# Shaping a minibinder for a DUF6933 protein

How can a small protein hold a surface where greasy side chains lie among charged ones and exposed backbone? Burying the greasy parts is favorable, but each polar group stripped of water needs a new partner. That is the problem a 67-residue minibinder faces on this DUF6933 domain-containing protein from Actinomycetes. All structures and binding outcomes here are computed predictions, not measurements.

Target sequence: MGDWYVNATPWQPQVAILVNERTLVPVLIPLAPAASMSKRAPGAIEEVLTAHGMPEGLLAAELDHMREVRIAQTVDRSVVGSMNDFIYLADVWRSRDLSLSLLDLSLRLAHVPCSPLSKRQVFPDAEFAALIANTRSG

Starting binder: SEERIIEAALAQARRLFPGKDIRFNDDLEIRSIRDDDGREIVSVPVLVDGEPNFIQVYEDEVDAILQ

Computed backbone of the complex, before any changes:
Amino acid sequence: MGDWYVNATPWQPQVAILVNERTLVPVLIPLAPAASMSKRAPGAIEEVLTAHGMPEGLLAAELDHMREVRIAQTVDRSVVGSMNDFIYLADVWRSRDLSLSLLDLSLRLAHVPCSPLSKRQVFPDAEFAALIANTRSG
Amino acid sequence: SEERIIEAALAQARRLFPGKDIRFNDDLEIRSIRDDDGREIVSVPVLVDGEPNFIQVYEDEVDAILQ
Repeated sequence: MGDWYVNATPWQPQVAILVNERTLVPVLIPLAPAASMSKRAPGAIEEVLTAHGMPEGLLAAELDHMREVRIAQTVDRSVVGSMNDFIYLADVWRSRDLSLSLLDLSLRLAHVPCSPLSKRQVFPDAEFAALIANTRSG
Repeated sequence: SEERIIEAALAQARRLFPGKDIRFNDDLEIRSIRDDDGREIVSVPVLVDGEPNFIQVYEDEVDAILQ
């Protein structure tokens, strides 16, 4: 799945948002404690990808590849736009329904349409499903 | 213009969410960012069956979307 872009929400307590560079699938994870965030990221990614239906064998291989999440210093500015939209929407949704977990928000955000994906699947969850389907058949 | 950008976003949203009620969400701001190729991407706030969402529209594709 490649690298993950990262940003922080302005929420209290703070939350990190991770966005996959290939699919734009978002993962929300508590930022604190910040020193351990990169070590906690693979577990949070595993939880979200499992919920999207990633097969156990493919997930294990992907997690071995990303022992530590590589944070991209230089980001595609179109991806930054999608990340900003995700942060804004998640804030609106959680303010209207305090029962939504970070997992719930992550799954909802994966169905927000993104222009960087417009030539393939428009939704991150659809792009992820296509990636899984191609990997299984190949 | 902003009016045409909104119109294009609503048309696009109706294609992406067929059969759902699409409205402009005037409670939120229209925002934009310029991508690495210099193209402007506009995020237009909408309601999809009453739920907040965004539709991203390339400014240079507005006329094509509305055709």

Every swap is in the binder, and each variant is compared with the parent sequence, the best design so far.

## 1. What does Arg31Leu + Gln56Tyr do?

Predicted affinity is far lower. On strand 2, leucine gives up arginine's salt bridge to target Asp85 and finds no steady partner. On strand 4, tyrosine still hydrogen-bonds to Asp85 but loses glutamine's bonds to target Ser115. Either swap could be responsible.

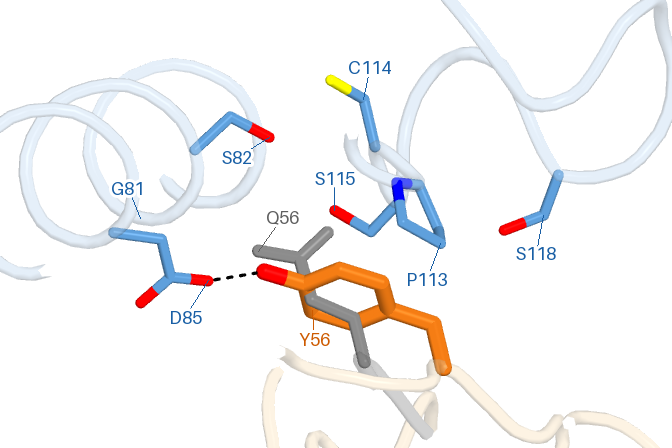
Gln56Tyr near target Asp85 and Ser115, with the old side chain gray, the new one orange and target residues blue. The close-ups each come from a single predicted structure, whose polar contacts are dashed; the text goes by what most predictions agree on, which may be fewer bonds.

## 2. How does Leu28Met fare?

The modelled interface improves, and Met28 is carried forward. Both side chains reach from a loop to target Tyr88, so the contacts don't explain the gain. Flexible methionine may fit the ring more comfortably.

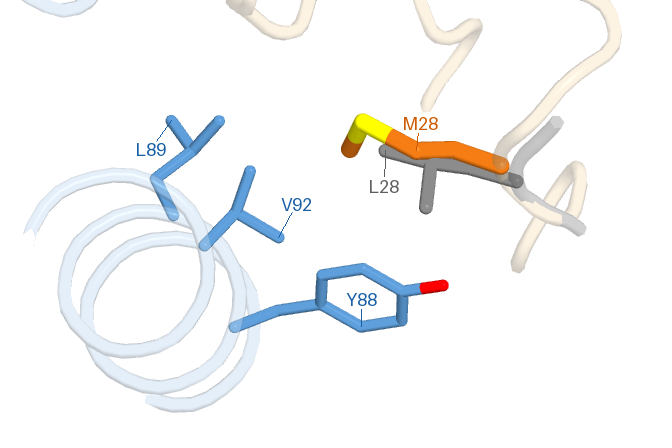
Leu28Met beside target Tyr88, Leu89 and Val92.

## 3. What comes of Gln56Arg + Glu61Phe?

This variant is much less likely to bind, by the model. Arginine forms a salt bridge with target Asp85, and phenylalanine on helix 2 reaches target Leu117. However, binder Ile33 loses target Val80 and Gly81, and binder Ile41 loses target Ser78. The added bulk may displace the sheet.

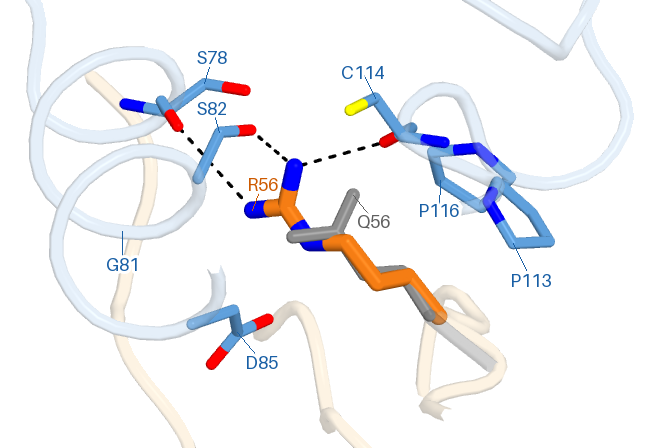
Gln56Arg among target Ser78, Ser82, Asp85 and Cys114.

## 4. What happens with Met28Trp?

The swap is expected to reduce affinity. Tryptophan keeps target Tyr88 and adds Leu89 and Val92, but binder Arg31 loses touch with Tyr88. Perhaps the large ring crowds that patch.

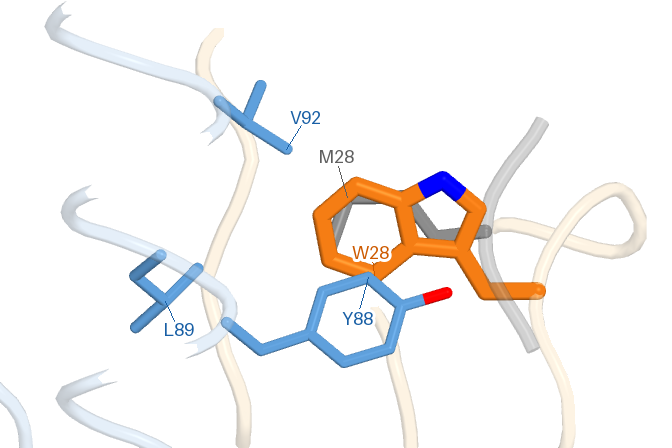
Met28Trp with target Tyr88, Leu89 and Val92.

## 5. And with Arg31Met + Gly50Trp?

The modelled interaction gets much weaker. In the parent sequence, Arg31 meets target Asn84, Asp85 and Tyr88, while loop residue Gly50 grazes target Arg96. The variant cannot be placed reliably, so its contacts and the cause remain unknown.

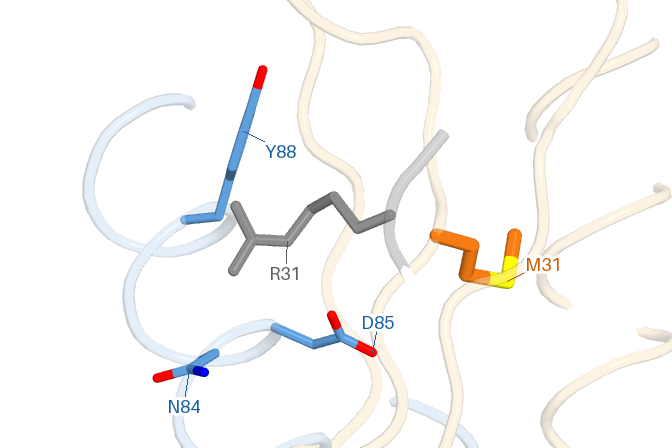
Arg31Met, overlaid on the parent's pose, near target Asn84, Asp85 and Tyr88.

## 6. Does Gln12Ile change anything?

Predicted affinity is about the same, so Gln12 stays. Neither side chain on helix 1 holds a steady target contact, which probably explains the indifference.

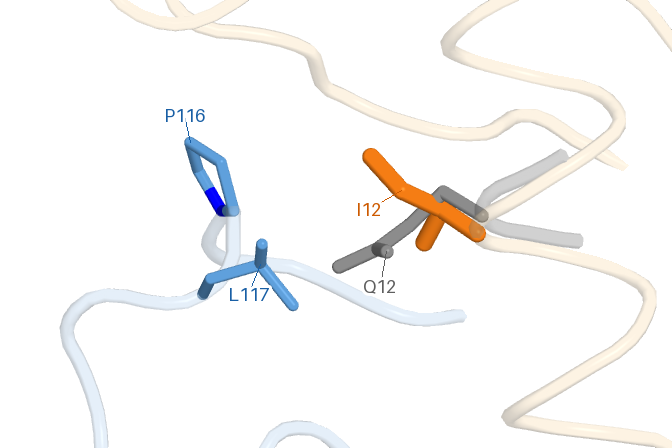
Gln12Ile with target Pro116 and Leu117.

## 7. How does Phe17His + Ile55Phe compare?

The modelled interface deteriorates sharply. Histidine in the loop keeps target Phe123 but loses Pro113. The new phenylalanine on strand 4 settles against that proline, while binder Leu16 loses it. A nonpolar cluster seems disturbed, though the swaps cannot be judged separately.

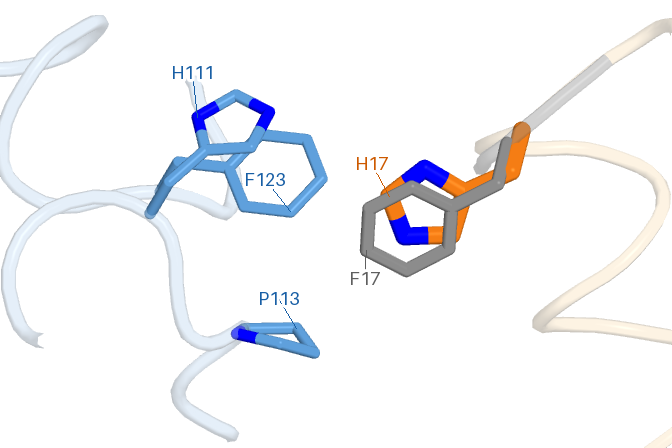
Phe17His near target His111, Pro113 and Phe123.

## 8. What about Leu16Phe?

The modelled interaction is essentially unchanged, and Leu16 remains. From helix 1, leucine touches target Pro113, Val122 and Phe123, whereas phenylalanine keeps only Pro113 and Val122. Extra size apparently buys nothing.

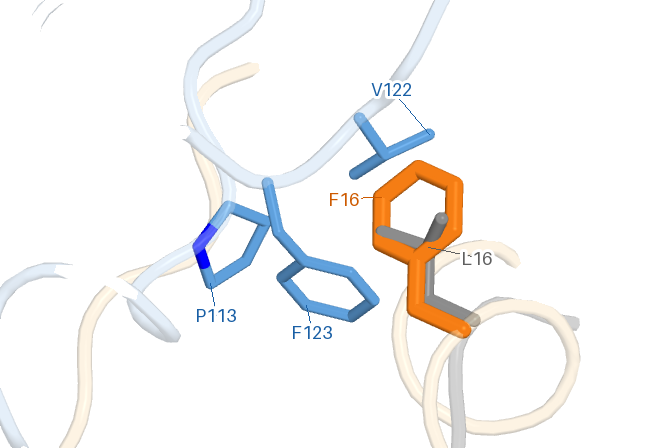
Leu16Phe beside target Pro113, Val122 and Phe123.

## 9. What follows from Phe54Leu?

Predicted affinity is higher, and Leu54 joins the parent sequence. This strand 4 residue keeps target Asp85 and Leu89 but releases Tyr88, which gains a backbone hydrogen bond with binder Glu29. Binder Met28 also reaches target Val92. The smaller side chain may let the neighboring loop settle closer, outweighing the loss of binder Arg31's salt bridge.

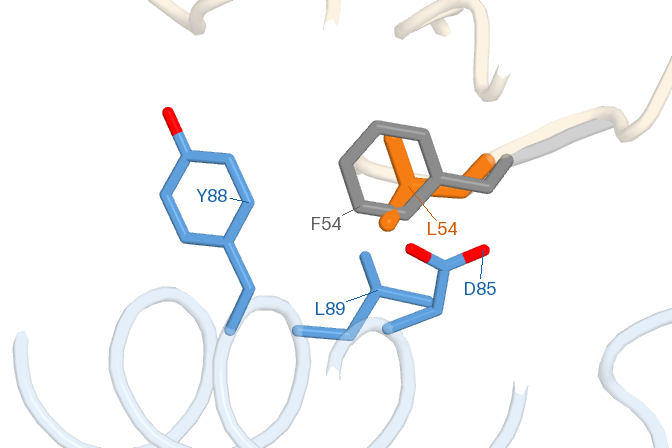
Phe54Leu facing target Asp85, Tyr88 and Leu89.

## 10. Does Ile33Val matter?

Binding is about as likely, by the model, and Ile33 is retained. The shorter side chain on strand 2 loses target Val80 but still lies against Arg77 and Gly81, which seems sufficient.

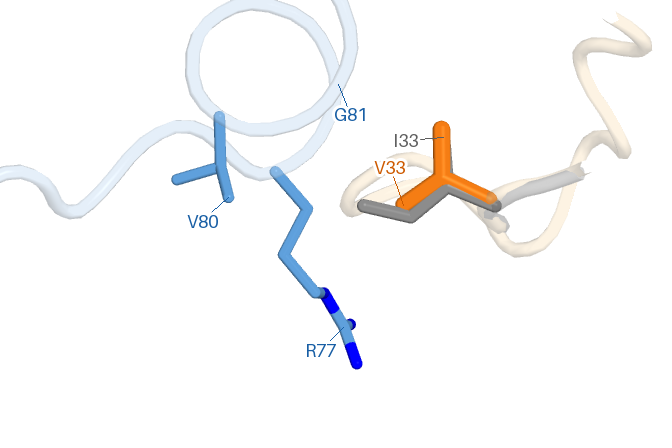
Ile33Val near target Arg77, Val80 and Gly81.

## 11. What is the effect of Asp35Thr?

Predicted affinity holds level, so the swap is dropped. Aspartate on strand 2 only brushes target Arg77 and Ser78. Threonine rests more firmly on Ser78, without evident benefit.

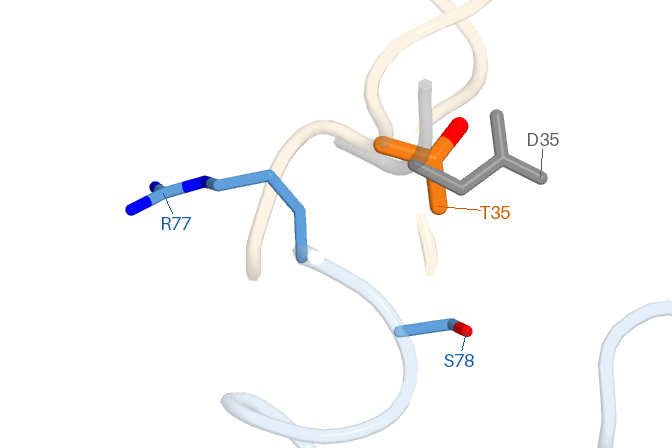
Asp35Thr beside target Arg77 and Ser78.

## 12. How does Ser43Phe turn out?

It is expected to reduce affinity greatly. Serine on strand 3 hydrogen-bonds to target Asp85, whereas phenylalanine covers Asp85 and Gly81 with no such bond to offer. Binder Ile33 also loses target Arg77, Val80 and Gly81, suggesting that the ring wedges the surfaces apart.

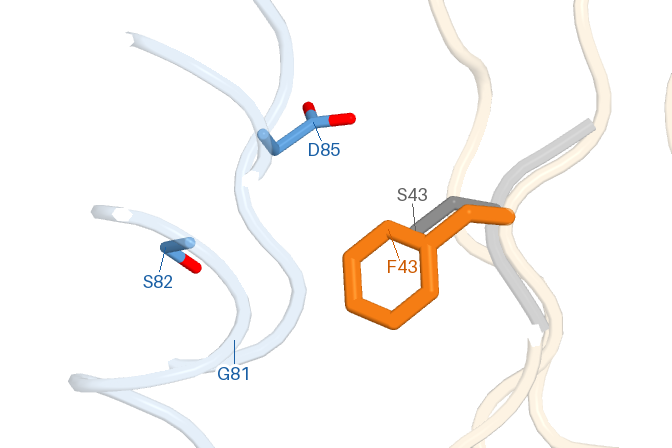
Ser43Phe with target Gly81, Ser82 and Asp85.

## 13. Where does Leu54Gln + Tyr58Trp lead?

The modelled interaction gets weaker. Both strand 4 positions keep their target partners, Asp85 and Leu89 for glutamine and Ser115 for tryptophan. A polar amide may suit Leu89 poorly, but neither swap is isolated.

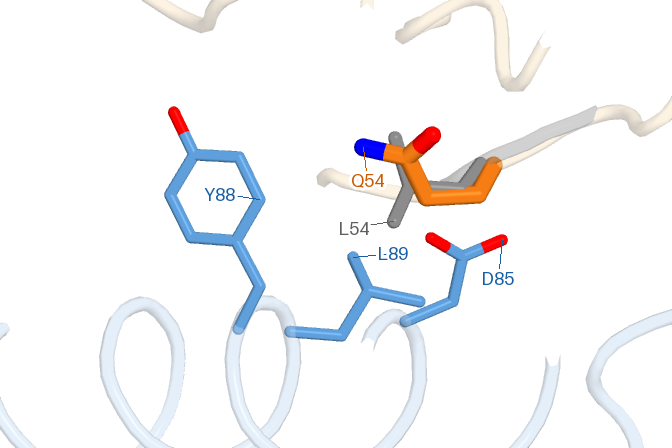
Leu54Gln near target Asp85, Tyr88 and Leu89.

## 14. What does Asp36Asn + Asn53Gln do?

The pair is expected to enhance affinity, and both swaps are kept. In the loop, asparagine removes a negative charge near target Asp76 and hydrogen-bonds to the backbone of target Val75 and Arg77. On strand 4, where Asn53 made only glancing contact, the longer glutamine bonds to the backbone of target His111 and leans on Val112. Either or both may contribute.

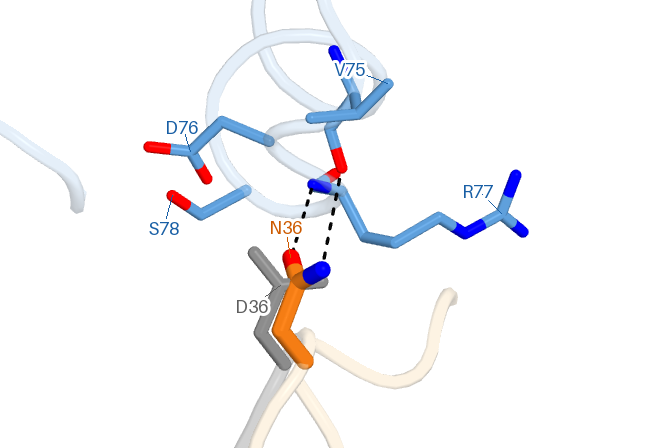
Asp36Asn beside target Val75, Asp76 and Arg77.

## 15. How does Leu54His fare?

Predicted affinity is much lower. Histidine touches target Asp85, Tyr88 and Leu89, just as leucine now does, so the contacts offer no explanation. Burying a polar ring may be the cost.

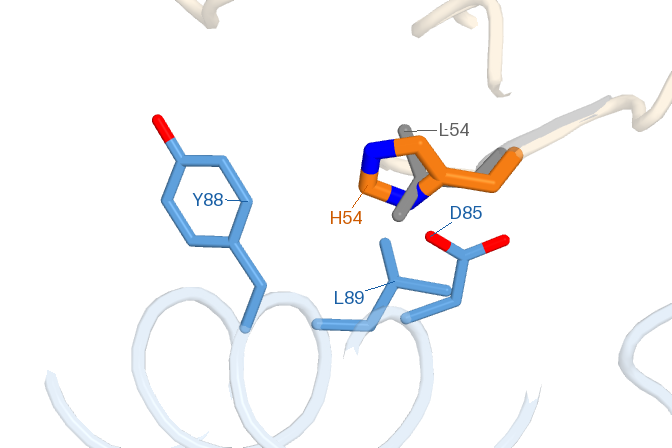
Leu54His facing target Asp85, Tyr88 and Leu89.

## 16. What about Glu29Thr + Leu54Val?

The modelled interface is about as good, and neither swap is adopted. Loop position 29 keeps its backbone hydrogen bond with target Tyr88 despite the new side chain. Valine loses Tyr88 but still offers a nonpolar surface to target Asp85 and Leu89.

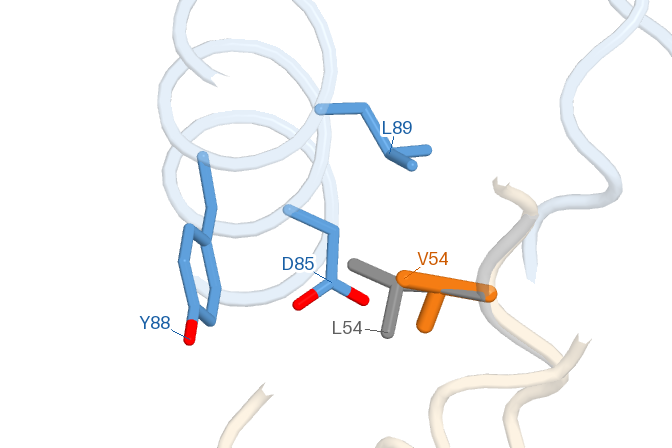
Leu54Val with target Asp85, Tyr88 and Leu89.

## 17. Does Tyr58Lys make a difference?

Predicted affinity hardly moves, and Tyr58 stays. Tyrosine rests on target Ser115, while lysine only skims Ser115 and Ser118, so the ring appears dispensable.

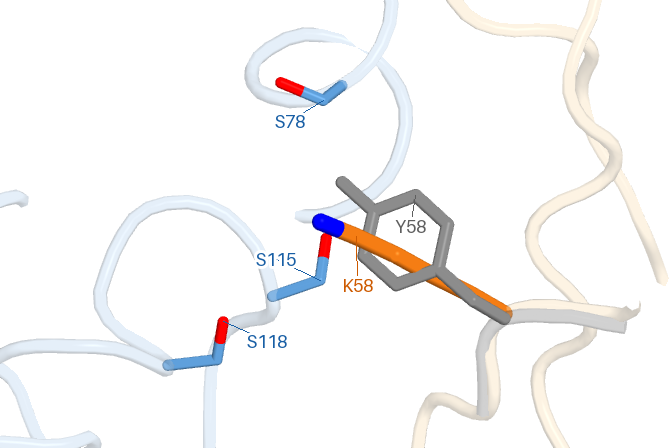
Tyr58Lys near target Ser78, Ser115 and Ser118.

## 18. What comes of Arg31Lys + Ile33Lys?

The variant is less likely to bind, by the model. Lys31 preserves the contact with target Tyr88. Lys33 gains a salt bridge to target Asp85 but leaves Arg77 and Val80, and binder Asn36 loses its bond to target Val75. The new charge pair may not repay those losses, though either swap could be at fault.

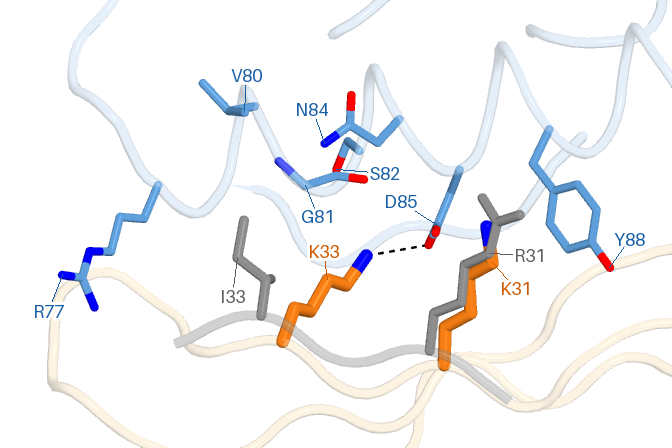
Arg31Lys + Ile33Lys among target Arg77, Val80, Asp85 and Tyr88.

## What does this target want from a binder?

The best design carries Leu28Met + Asp36Asn + Asn53Gln + Phe54Leu. Its predicted affinity is far higher than the starting binder's, and its interface is modelled with confidence.

Final binder: SEERIIEAALAQARRLFPGKDIRFNDDMEIRSIRDNDGREIVSVPVLVDGEPQLIQVYEDEVDAILQ

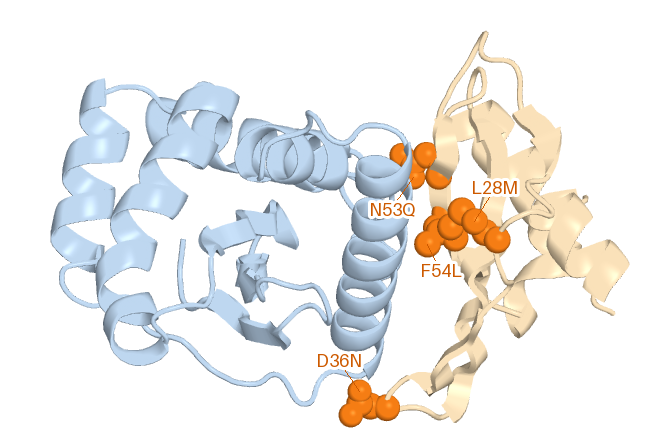
The final complex, with the target pale blue, the binder pale orange and side chains changed from the start as orange spheres.

The predictions favor moderately sized nonpolar side chains against target Tyr88, Leu89 and Val92: methionine at binder position 28 and leucine, or possibly valine, at 54. Aromatic rings fare worse at both. Binder Leu16 and Phe17 cover the target's Pro113, Val122 and Phe123 patch, while isoleucine or valine at 33 suits the helix around target Gly81.

At polar spots, the predictions favor neutral hydrogen-bonding groups. Binder Ser43 and Gln56 serve target Asp85, and binder Asn36 and Gln53, tested only together, reach the target's backbone. Binder positions 12, 35 and 58 look more forgiving.

The modelled results argue against bulk at binder position 43, polarity at 54 and, less certainly, larger residues at 56. They also caution against gaining a contact, even a salt bridge, at the expense of neighboring ones.